Researcher: The target is an HNH nuclease domain-containing protein from Hymenobacteraceae.

Target sequence: MVDNYSRYQKNLNLEDLFPVLSGVCACGCGNLLDNPRKKWYSNKCRDNSYIQFAIIKGNTGIIRKLLYQLDQGACRNCGVITPNWQADHILPVSNGGGACGISNFQTLCQDCHKEKTNNMVK

Starting nanobody sequence, numbered sequentially like the target: EVQLVESGGGLVQAGESLRLSCAASGSISNFKDLGWYRQPPGKQREGVAAIASNGNTGYAESVKGRFAISKANAKNTVYLQMNSLRPEDTAVYYCKVQLEYGIYWGQGTQVTVSS

Backbone model:
Amino acid sequence: MVDNYSRYQKNLNLEDLFPVLSGVCACGCGNLLDNPRKKWYSNKCRDNSYIQFAIIKGNTGIIRKLLYQLDQGACRNCGVITPNWQADHILPVSNGGGACGISNFQTLCQDCHKEKTNNMVK
Amino acid sequence: EVQLVESGGGLVQAGESLRLSCAASGSISNFKDLGWYRQPPGKQREGVAAIASNGNTGYAESVKGRFAISKANAKNTVYLQMNSLRPEDTAVYYCKVQLEYGIYWGQGTQVTVSS
């Protein structure tokens, strides 16, 4: 299966993800708009949508911030806590893994990351 | 893991109707929202209709009142009923599903409306 979700889309426009459609919030939450000129139900809807957009366009800093909140710098393979951790794709993009979904990321220390990368190439 | 296949496009005359279907290979009950986009000849892709998980719908102004989006969760299928078609509705129509941090597109189905 080719996972269309799997690739950063640097040329994606915001409207491709969050179109202006009358009646409902552009974020897809289903909340109804009380004004036909509105795009977002709330500032939270807008802000979360901009974060999602930035991630899909390849803003790795946001991904790293989210992953740090989950793992606190602890390697998921060996348990070492390190400031020099890597945001590793659990299933590599070259093997069909998602490029930007947080569920396909794990924290690895540099040694475990290098070992995993070397094993894939072999 | 989710594949989307559109069907139901074709050549029709102005004033006629078409119903597009988008079949998903997996469950659609987990999707944040579902939608239809279109790309007219020589133009950028634009949003047409969306349906959220709670069933609320939204439409582009140019199609409101003529088009209706619906879904059948048991069939993993989303539909676009297109009534009173006009030549300016001519486009490749794409199904879109939205997940937490990404989107899936179908391959597209051509709709051509002759005058």
């Amino acid at each position: 299966m080719v996972d269309n979700y799997s690739r950063y889309q640097k040329n994606l426009n915001l409207e491709d993800l969050f179109p202006v459609l009358s009646g409902v919030c552009a974020c897809g939450c289903g909340n109804l708009l009380d004004n036909p000129r509105k795009k977002w139900y709330s500032n939270k809807c807008r802000d979360n949508s901009y974060i999602q957009f930035a991630i899909i366009k390849g803003n790795t800093g946001i991904i790293r911030k989210l992953l740090y909140q989950l793992d606190q710098g602890a390697c998921r393979n060996c348990g070492v806590i390190t400031p020099n951790w890597q945001a590793d794709h659990i299933l590599p993009v070259s093997n069909g893994g998602g490029a930007c979904g947080i569920s396909n990321f794990q924290t690895l220390c540099q040694d475990c990351h290098k070992e995993k990368t070397n094993n894939m190439v072999k | 893991e989710v594949q989307l296949v559109e069907s139901g496009g074709g050549l029709v005359q102005a004033g006629e109707s078409l119903r597009l279907s988008c079949a998903a290979s997996g469950s659609i009950s987990n999707f944040k929202d579902l939608g239809w986009y279109r790309q007219p000849p020589g133009k950028q892709r634009e949003g047409v209709a969306a349906i959220a998980s709670n069933g609320n719908t939204g439409y582009a102004e140019s199609v409101k009142g003529r088009f209706a989006i619906s879904k059948a969760n048991a069939k993993n299928t989303v539909y676009l009923q297109m009534n009173s078609l006009r030549p300016e509705d001519t486009a490749v129509y794409y199904c879109k599903v939205q997940l937490e941090y990404g989107i899936y597109w179908g391959q597209g189905t051509q709709v051509t409306v002759s005058s």

Modeller: All structures and mutation effects here are inferred from computer predictions, not measured.

Researcher: The first round makes two mutations in the binder: G to I at position 58 in CDR2, and Q to A at position 98 in CDR3. G58 grazes target L21, S22 and V24, while Q98 lightly touches target L17, F18, C27 and Q52. What is the predicted effect on binding?

Modeller: The pair is predicted to impair it severely, so the starting design remains the incumbent. The variant has no reliable placement on the target, and either mutation could be responsible.

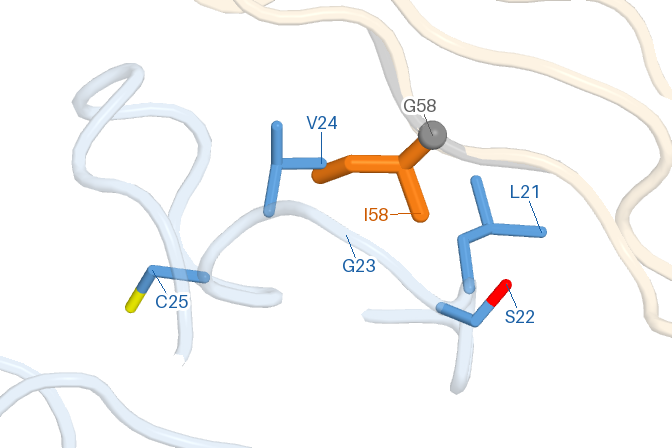
G to I at binder position 58, overlaid on the earlier design's pose, with the old residue gray, the new one orange and target L21 through C25 blue. These views use one predicted model apiece and draw its polar contacts as dashes; the text counts only contacts that most of the models share.

Researcher: Take G to Q at position 58 alone, replacing that same glycine. Is this variant going to bind worse?

Modeller: Yes, far worse in the prediction, with no convincing bound arrangement. Glycine has no side chain, which probably lets CDR2 lie close against the target loop around S22. Glutamine may simply not fit.

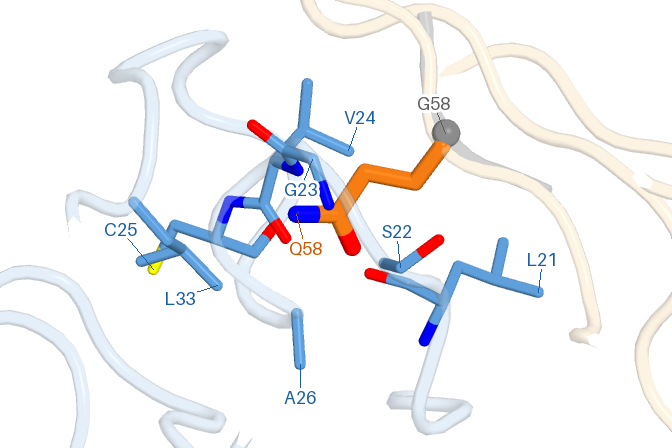
G to Q at binder position 58, overlaid on the earlier design's pose, with target L21 through A26 and L33.

Researcher: Binder D33 in CDR1 rests against target G28. Is D to S at position 33 expected to increase affinity?

Modeller: Yes, an increase is expected, and this becomes the incumbent. S33 still meets G28, and binder K32 now settles against target C27, G28 and C29. In CDR3, L99 loses its backbone hydrogen bond to target Q52, and Y101 leaves target Q52 and I55. A small, neutral side chain may suit this uncharged loop better than a carboxylate, which is costly to pull out of water.

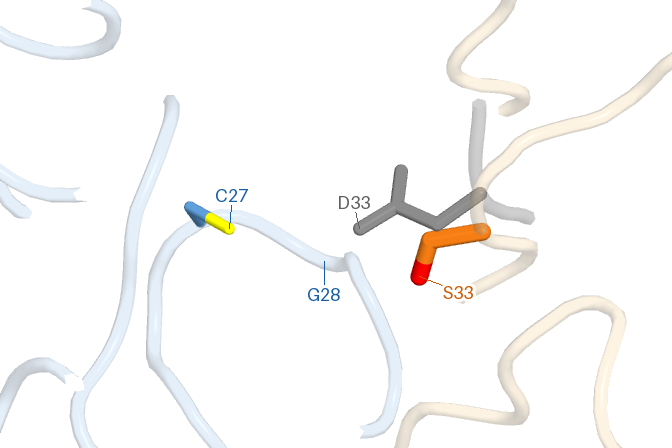
D to S at binder position 33, beside target C27 and G28.

Researcher: Next come S to N at position 33 and G to T at position 58. The serine lies against target G28, and the glycine skims target L21, S22 and V24. What happens to binding?

Modeller: It is predicted to suffer badly, and no trustworthy complex emerges. Crowding at position 58 would fit the earlier rounds, though N33 may contribute too.

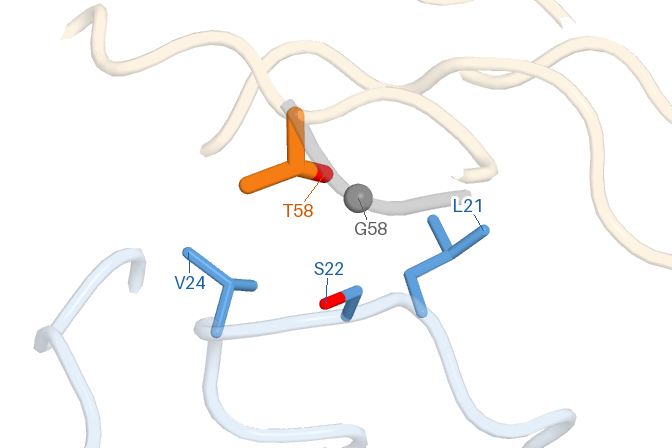
G to T at binder position 58, with target L21, S22 and V24.

Researcher: A52 in CDR2 only brushes target G28, C29 and G30. With A to V at position 52, will the nanobody bind worse?

Modeller: Yes, much worse, according to the model, which cannot place it with confidence. Light contact need not mean spare room: valine's two extra methyl groups may push the target loop away.

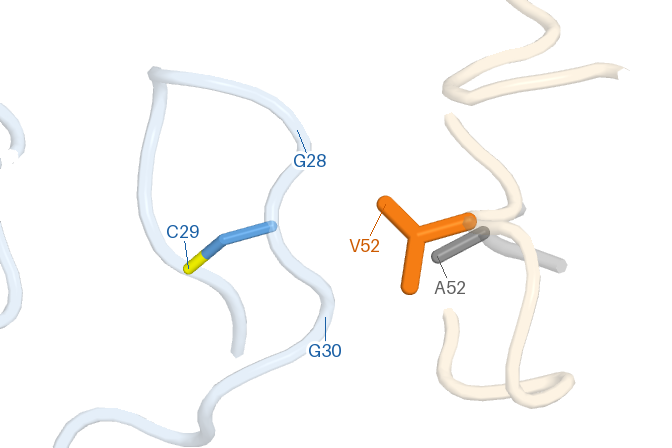
A to V at binder position 52, facing target G28, C29 and G30.

Researcher: Y59 in CDR2 hydrogen bonds through its backbone to target S22, including to that residue's backbone. Should Y to N at position 59 raise affinity?

Modeller: No, a large decrease is expected, and the binding geometry becomes uncertain. Asparagine has the same backbone groups, so those bonds alone don't explain it. Perhaps the tyrosine side chain helps hold the strand in position.

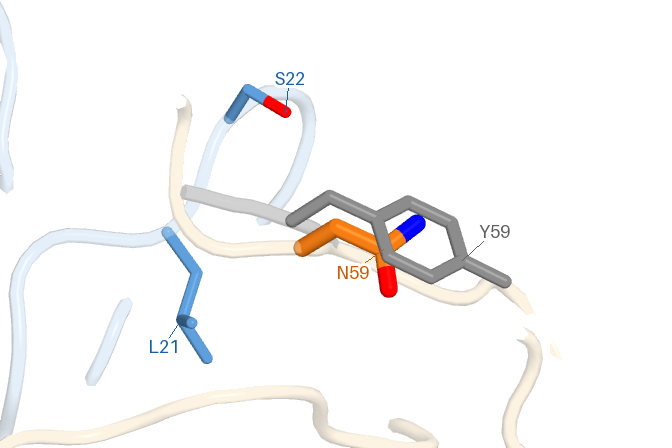
Y to N at binder position 59, near target L21 and S22.

Researcher: N56 in CDR2 hydrogen bonds to the backbone of target G30 and sits against G30 and L32. What does N to L at position 56 do to binding?

Modeller: It greatly impairs predicted binding, leaving no dependable pose. Leucine is similar in size but its side chain cannot hydrogen bond, which suggests the amide's polar contact matters more than extra hydrophobic surface near target L32.

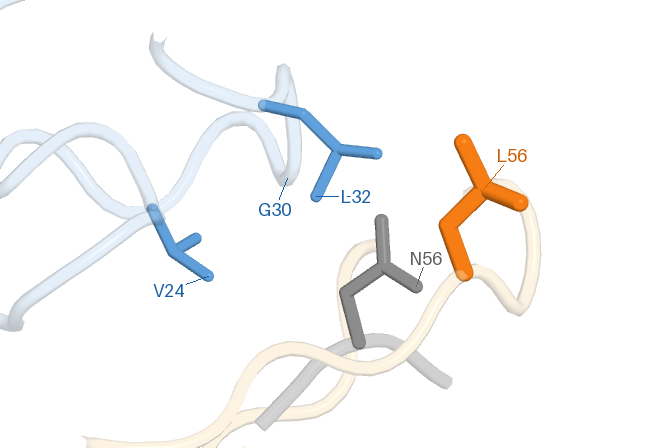
N to L at binder position 56, with target V24, G30 and L32.

Researcher: In the incumbent, binder Q98 hydrogen bonds to the backbone of target C27. Does Q to V at position 98 make it bind worse?

Modeller: Yes, modelled binding is far worse, with no well-defined complex. Valine cannot make that bond, and its short, branched side chain may not reach anything that would compensate.

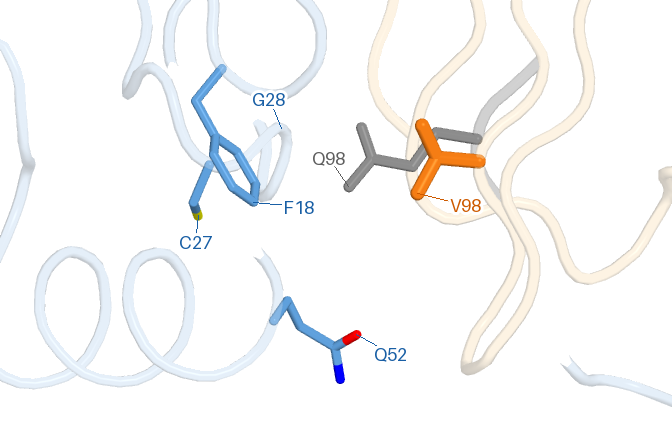
Q to V at binder position 98, with target F18, C27, G28 and Q52.

Researcher: This round pairs S to Q at position 33 with Y to S at position 104. S33 contacts target G28, while Y104 in CDR3 just reaches target N4. Is higher affinity expected?

Modeller: No, a decrease is expected. Q33 still touches G28, but binder K32 loses its packing against target C27 and C29, and binder Q98 its bond to C27. Gains elsewhere, including bonds from binder Y37 and K96 to the target backbone at E15 and D16, apparently don't compensate. The longer glutamine may displace CDR1, but the two mutations aren't separated.

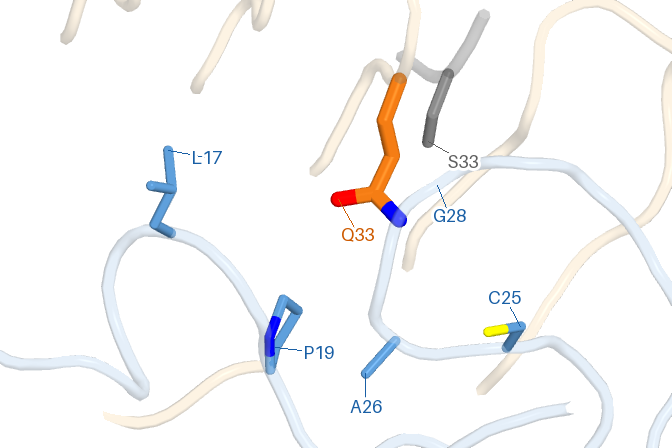
S to Q at binder position 33, with target L17, P19, C25, A26 and G28.

Researcher: Back to binder Y59 and its backbone bonds to target S22. Briefly, Y to S at position 59 and binding?

Modeller: The prediction is a heavy loss, without a credible docked structure. As with asparagine, a small polar side chain may give this strand too little support.

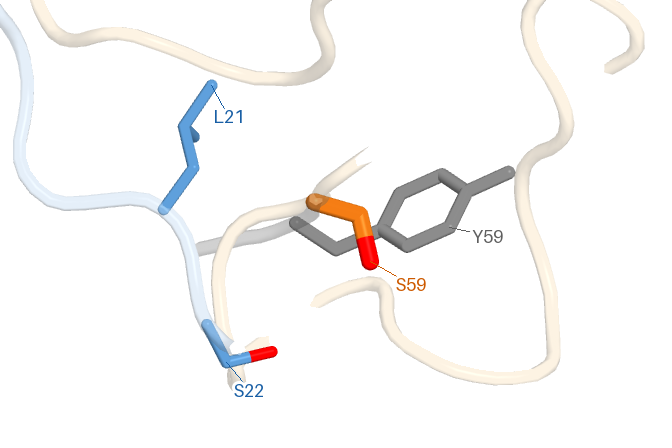
Y to S at binder position 59, near target L21 and S22.

Researcher: Y to W at position 104 replaces the tyrosine that grazes target N4. Is that variant going to bind worse?

Modeller: No, it is predicted to bind about equally, so the incumbent stays. W104 leans on target G96, and binder Q44 gains a hydrogen bond to target N13. Additional contacts don't necessarily make a better interface.

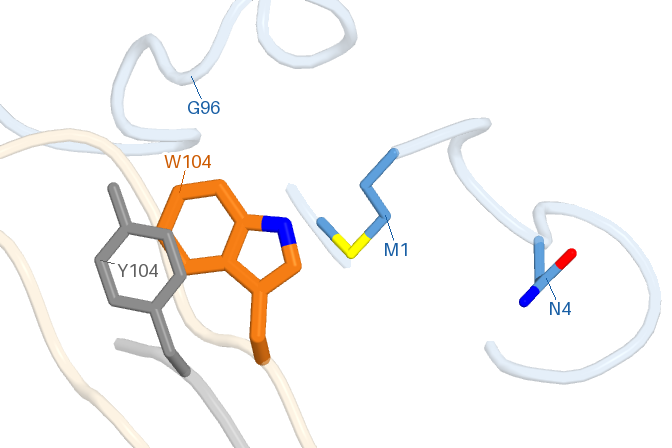
Y to W at binder position 104, with target M1, N4 and G96.

Researcher: N54 in CDR2 sits against target G30 and hydrogen bonds to its backbone. Is N to A at position 54 expected to increase affinity?

Modeller: No, a steep drop is expected, and the model finds no reliable way to seat the binder. Alanine removes the amide, so N54, like N56, probably helps secure this target loop through its backbone.

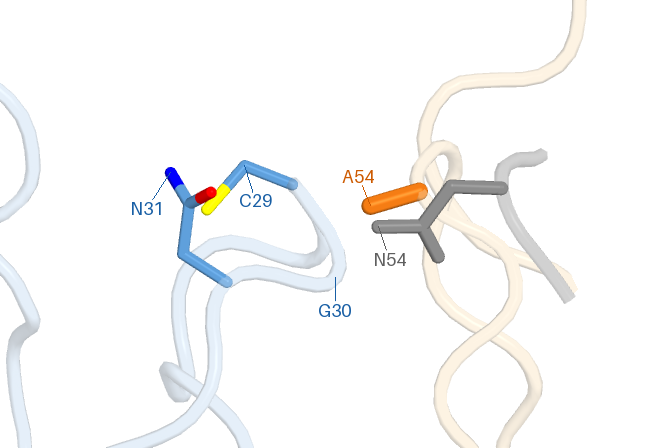
N to A at binder position 54, overlaid on the earlier design's pose, with target C29, G30 and N31.

Researcher: Y101 in CDR3 currently rests on target M1. How does Y to N at position 101 affect binding?

Modeller: It weakens computed binding. N101 makes only a glancing contact with target N4. The likely cost is the broad ring surface that tyrosine offers for packing.

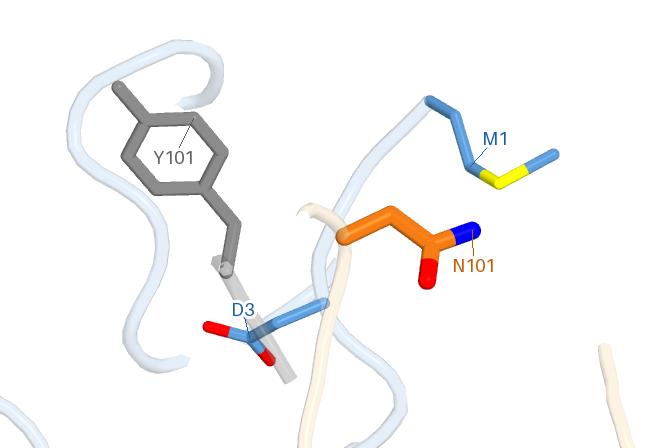
Y to N at binder position 101, with target M1 and D3.

Researcher: I103 in CDR3 lies against target Y5 and L17. Will I to V at position 103 make binding worse?

Modeller: No, it is predicted to be better, and V103 joins S33 in the incumbent. The pose shifts: V103 contacts target L12 and L17, and its backbone hydrogen bonds to target Q9. Binder Y37 gains a bond to the backbone of target E15, while binder Q98 and L99 meet target L17 and Y5, respectively. CDR1 gives up some packing along target C27 to C29. Trimming one carbon may let CDR3 seat more comfortably while staying hydrophobic.

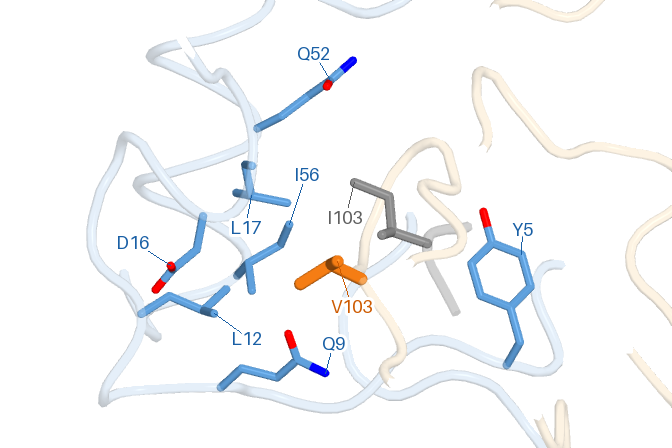
I to V at binder position 103, among target residues including Y5, Q9, L12 and L17.

Researcher: The backbone of E100 in CDR3 now hydrogen bonds to target Y5. Should E to P at position 100 increase affinity?

Modeller: No, a large decrease is expected. P100 makes no consistent contact, and binder Q98, L99 and Y101 lose their packing against target L17, Y5 and I55, respectively. Proline restricts the backbone and lacks an amide hydrogen, so it probably distorts the whole loop.

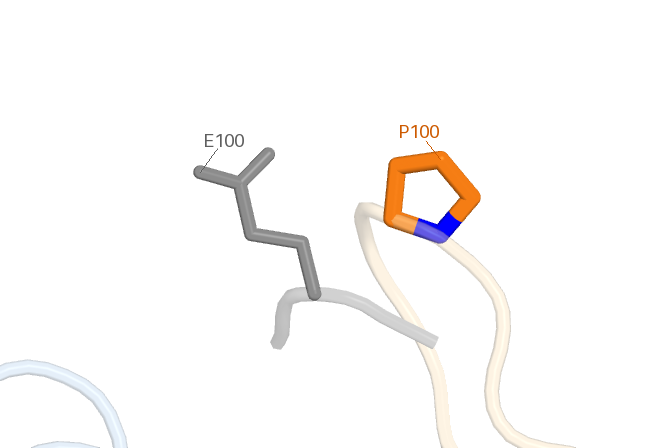
E to P at binder position 100, with the old binder overlaid on the new pose.

Researcher: G102 in CDR3 lightly touches target Q9 and I56. What does G to A at position 102 do to binding?

Modeller: There is essentially no predicted effect, and the incumbent keeps glycine. A102 touches target Y5, while binder E100 loses its backbone bond to that residue, so gain and loss may cancel.

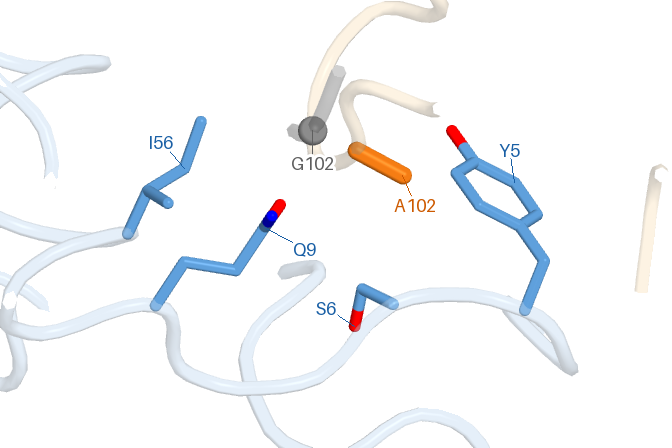
G to A at binder position 102, with target Y5, S6, Q9 and I56.

Researcher: In the shifted pose, binder Y101 contacts the target's Q52, I55 and G101. Does Y to N at position 101 give worse binding in this setting?

Modeller: Yes, it is predicted to be worse here too. N101 meets target M1 and binder Y104 meets target N4, but binder Q98 loses target L17, and binder L99 and E100 lose their contacts with target Y5. The ring may help position its CDR3 neighbours.

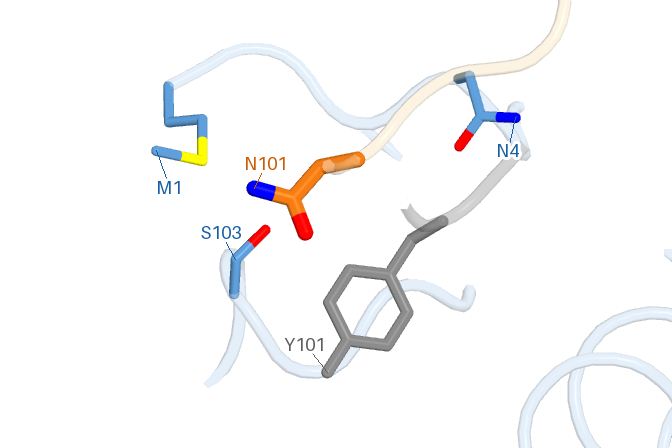
Y to N at binder position 101, with the old binder overlaid on the new pose near target M1, N4 and S103.

Researcher: Now take Y to V at position 59 with Q to L at position 98. Y59 has its backbone bonds to target S22, and Q98 rests against target L17. Is the pair expected to increase affinity?

Modeller: Yes, an increase is expected, and both enter the incumbent. V59 keeps the backbone-to-backbone bond with S22, and L98 nestles against target L17 and F18. Binder Y101 trades target I55 for D3 and Y5. Leucine may reach a hydrophobic patch that valine at 98 could not, although that mutation came before the pose shifted. At 59, valine favors an extended strand and may provide support that asparagine and serine lack. Neither mutation can be credited alone.

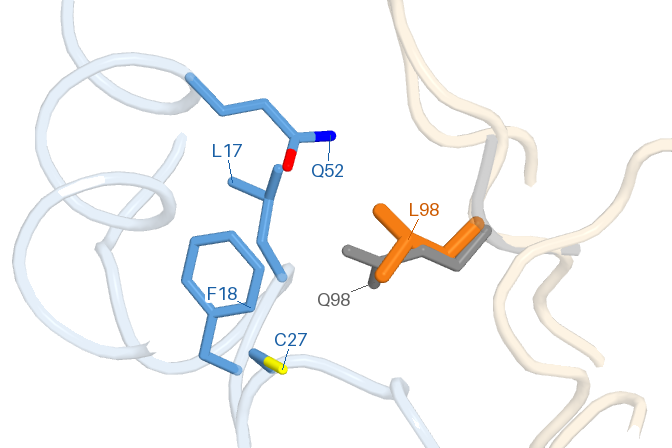
Q to L at binder position 98, with target L17, F18, C27 and Q52.

Researcher: Which design comes out best overall?

Modeller: The one carrying S33, V59, L98 and V103. Its predicted binding is far better than the starting design's, with moderate confidence in the modelled interface.

Final sequence: EVQLVESGGGLVQAGESLRLSCAASGSISNFKSLGWYRQPPGKQREGVAAIASNGNTGVAESVKGRFAISKANAKNTVYLQMNSLRPEDTAVYYCKVLLEYGVYWGQGTQVTVSS

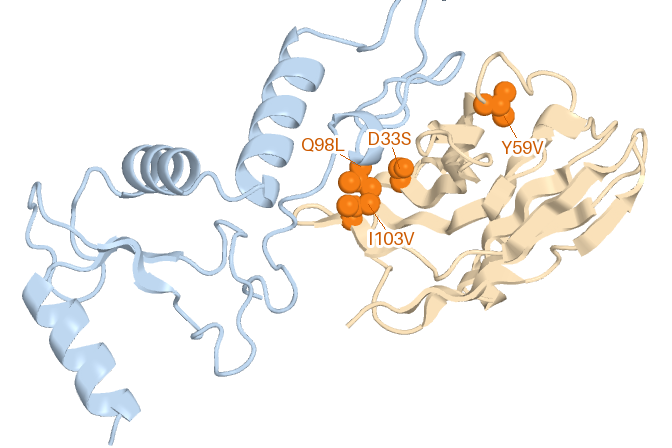
The whole final complex, with the target pale blue, the binder pale orange and side chains that differ from the start as orange spheres.

Researcher: What does this target want from a binder?

Modeller: The predictions favor hydrogen bonds to the backbone of the target's C27 to G30 loop, from binder K32 and the amides of N54 and N56. They also favor small residues where the binder approaches closely: serine at 33, alanine at 52 and glycine at 58. Binder position 59 pairs its backbone with target S22, and seems to suit tyrosine or, alongside L98, valine.

Against target L12, L17 and F18, they favor aliphatic side chains of fitting size, as in binder L98 and V103. Binder L99, Y101 and Y104 gather around target Y5, with tyrosine preferred over asparagine at 101. Binder Y37, R45 and W105 engage target D16, R45 through a salt bridge, and binder K96 bonds to the backbone of target L17, though no mutation tests these four.

The predictions argue against added bulk at binder positions 52 and 58, removing the amides at 54 and 56, small polar residues at 59, valine at 98 and proline at 100.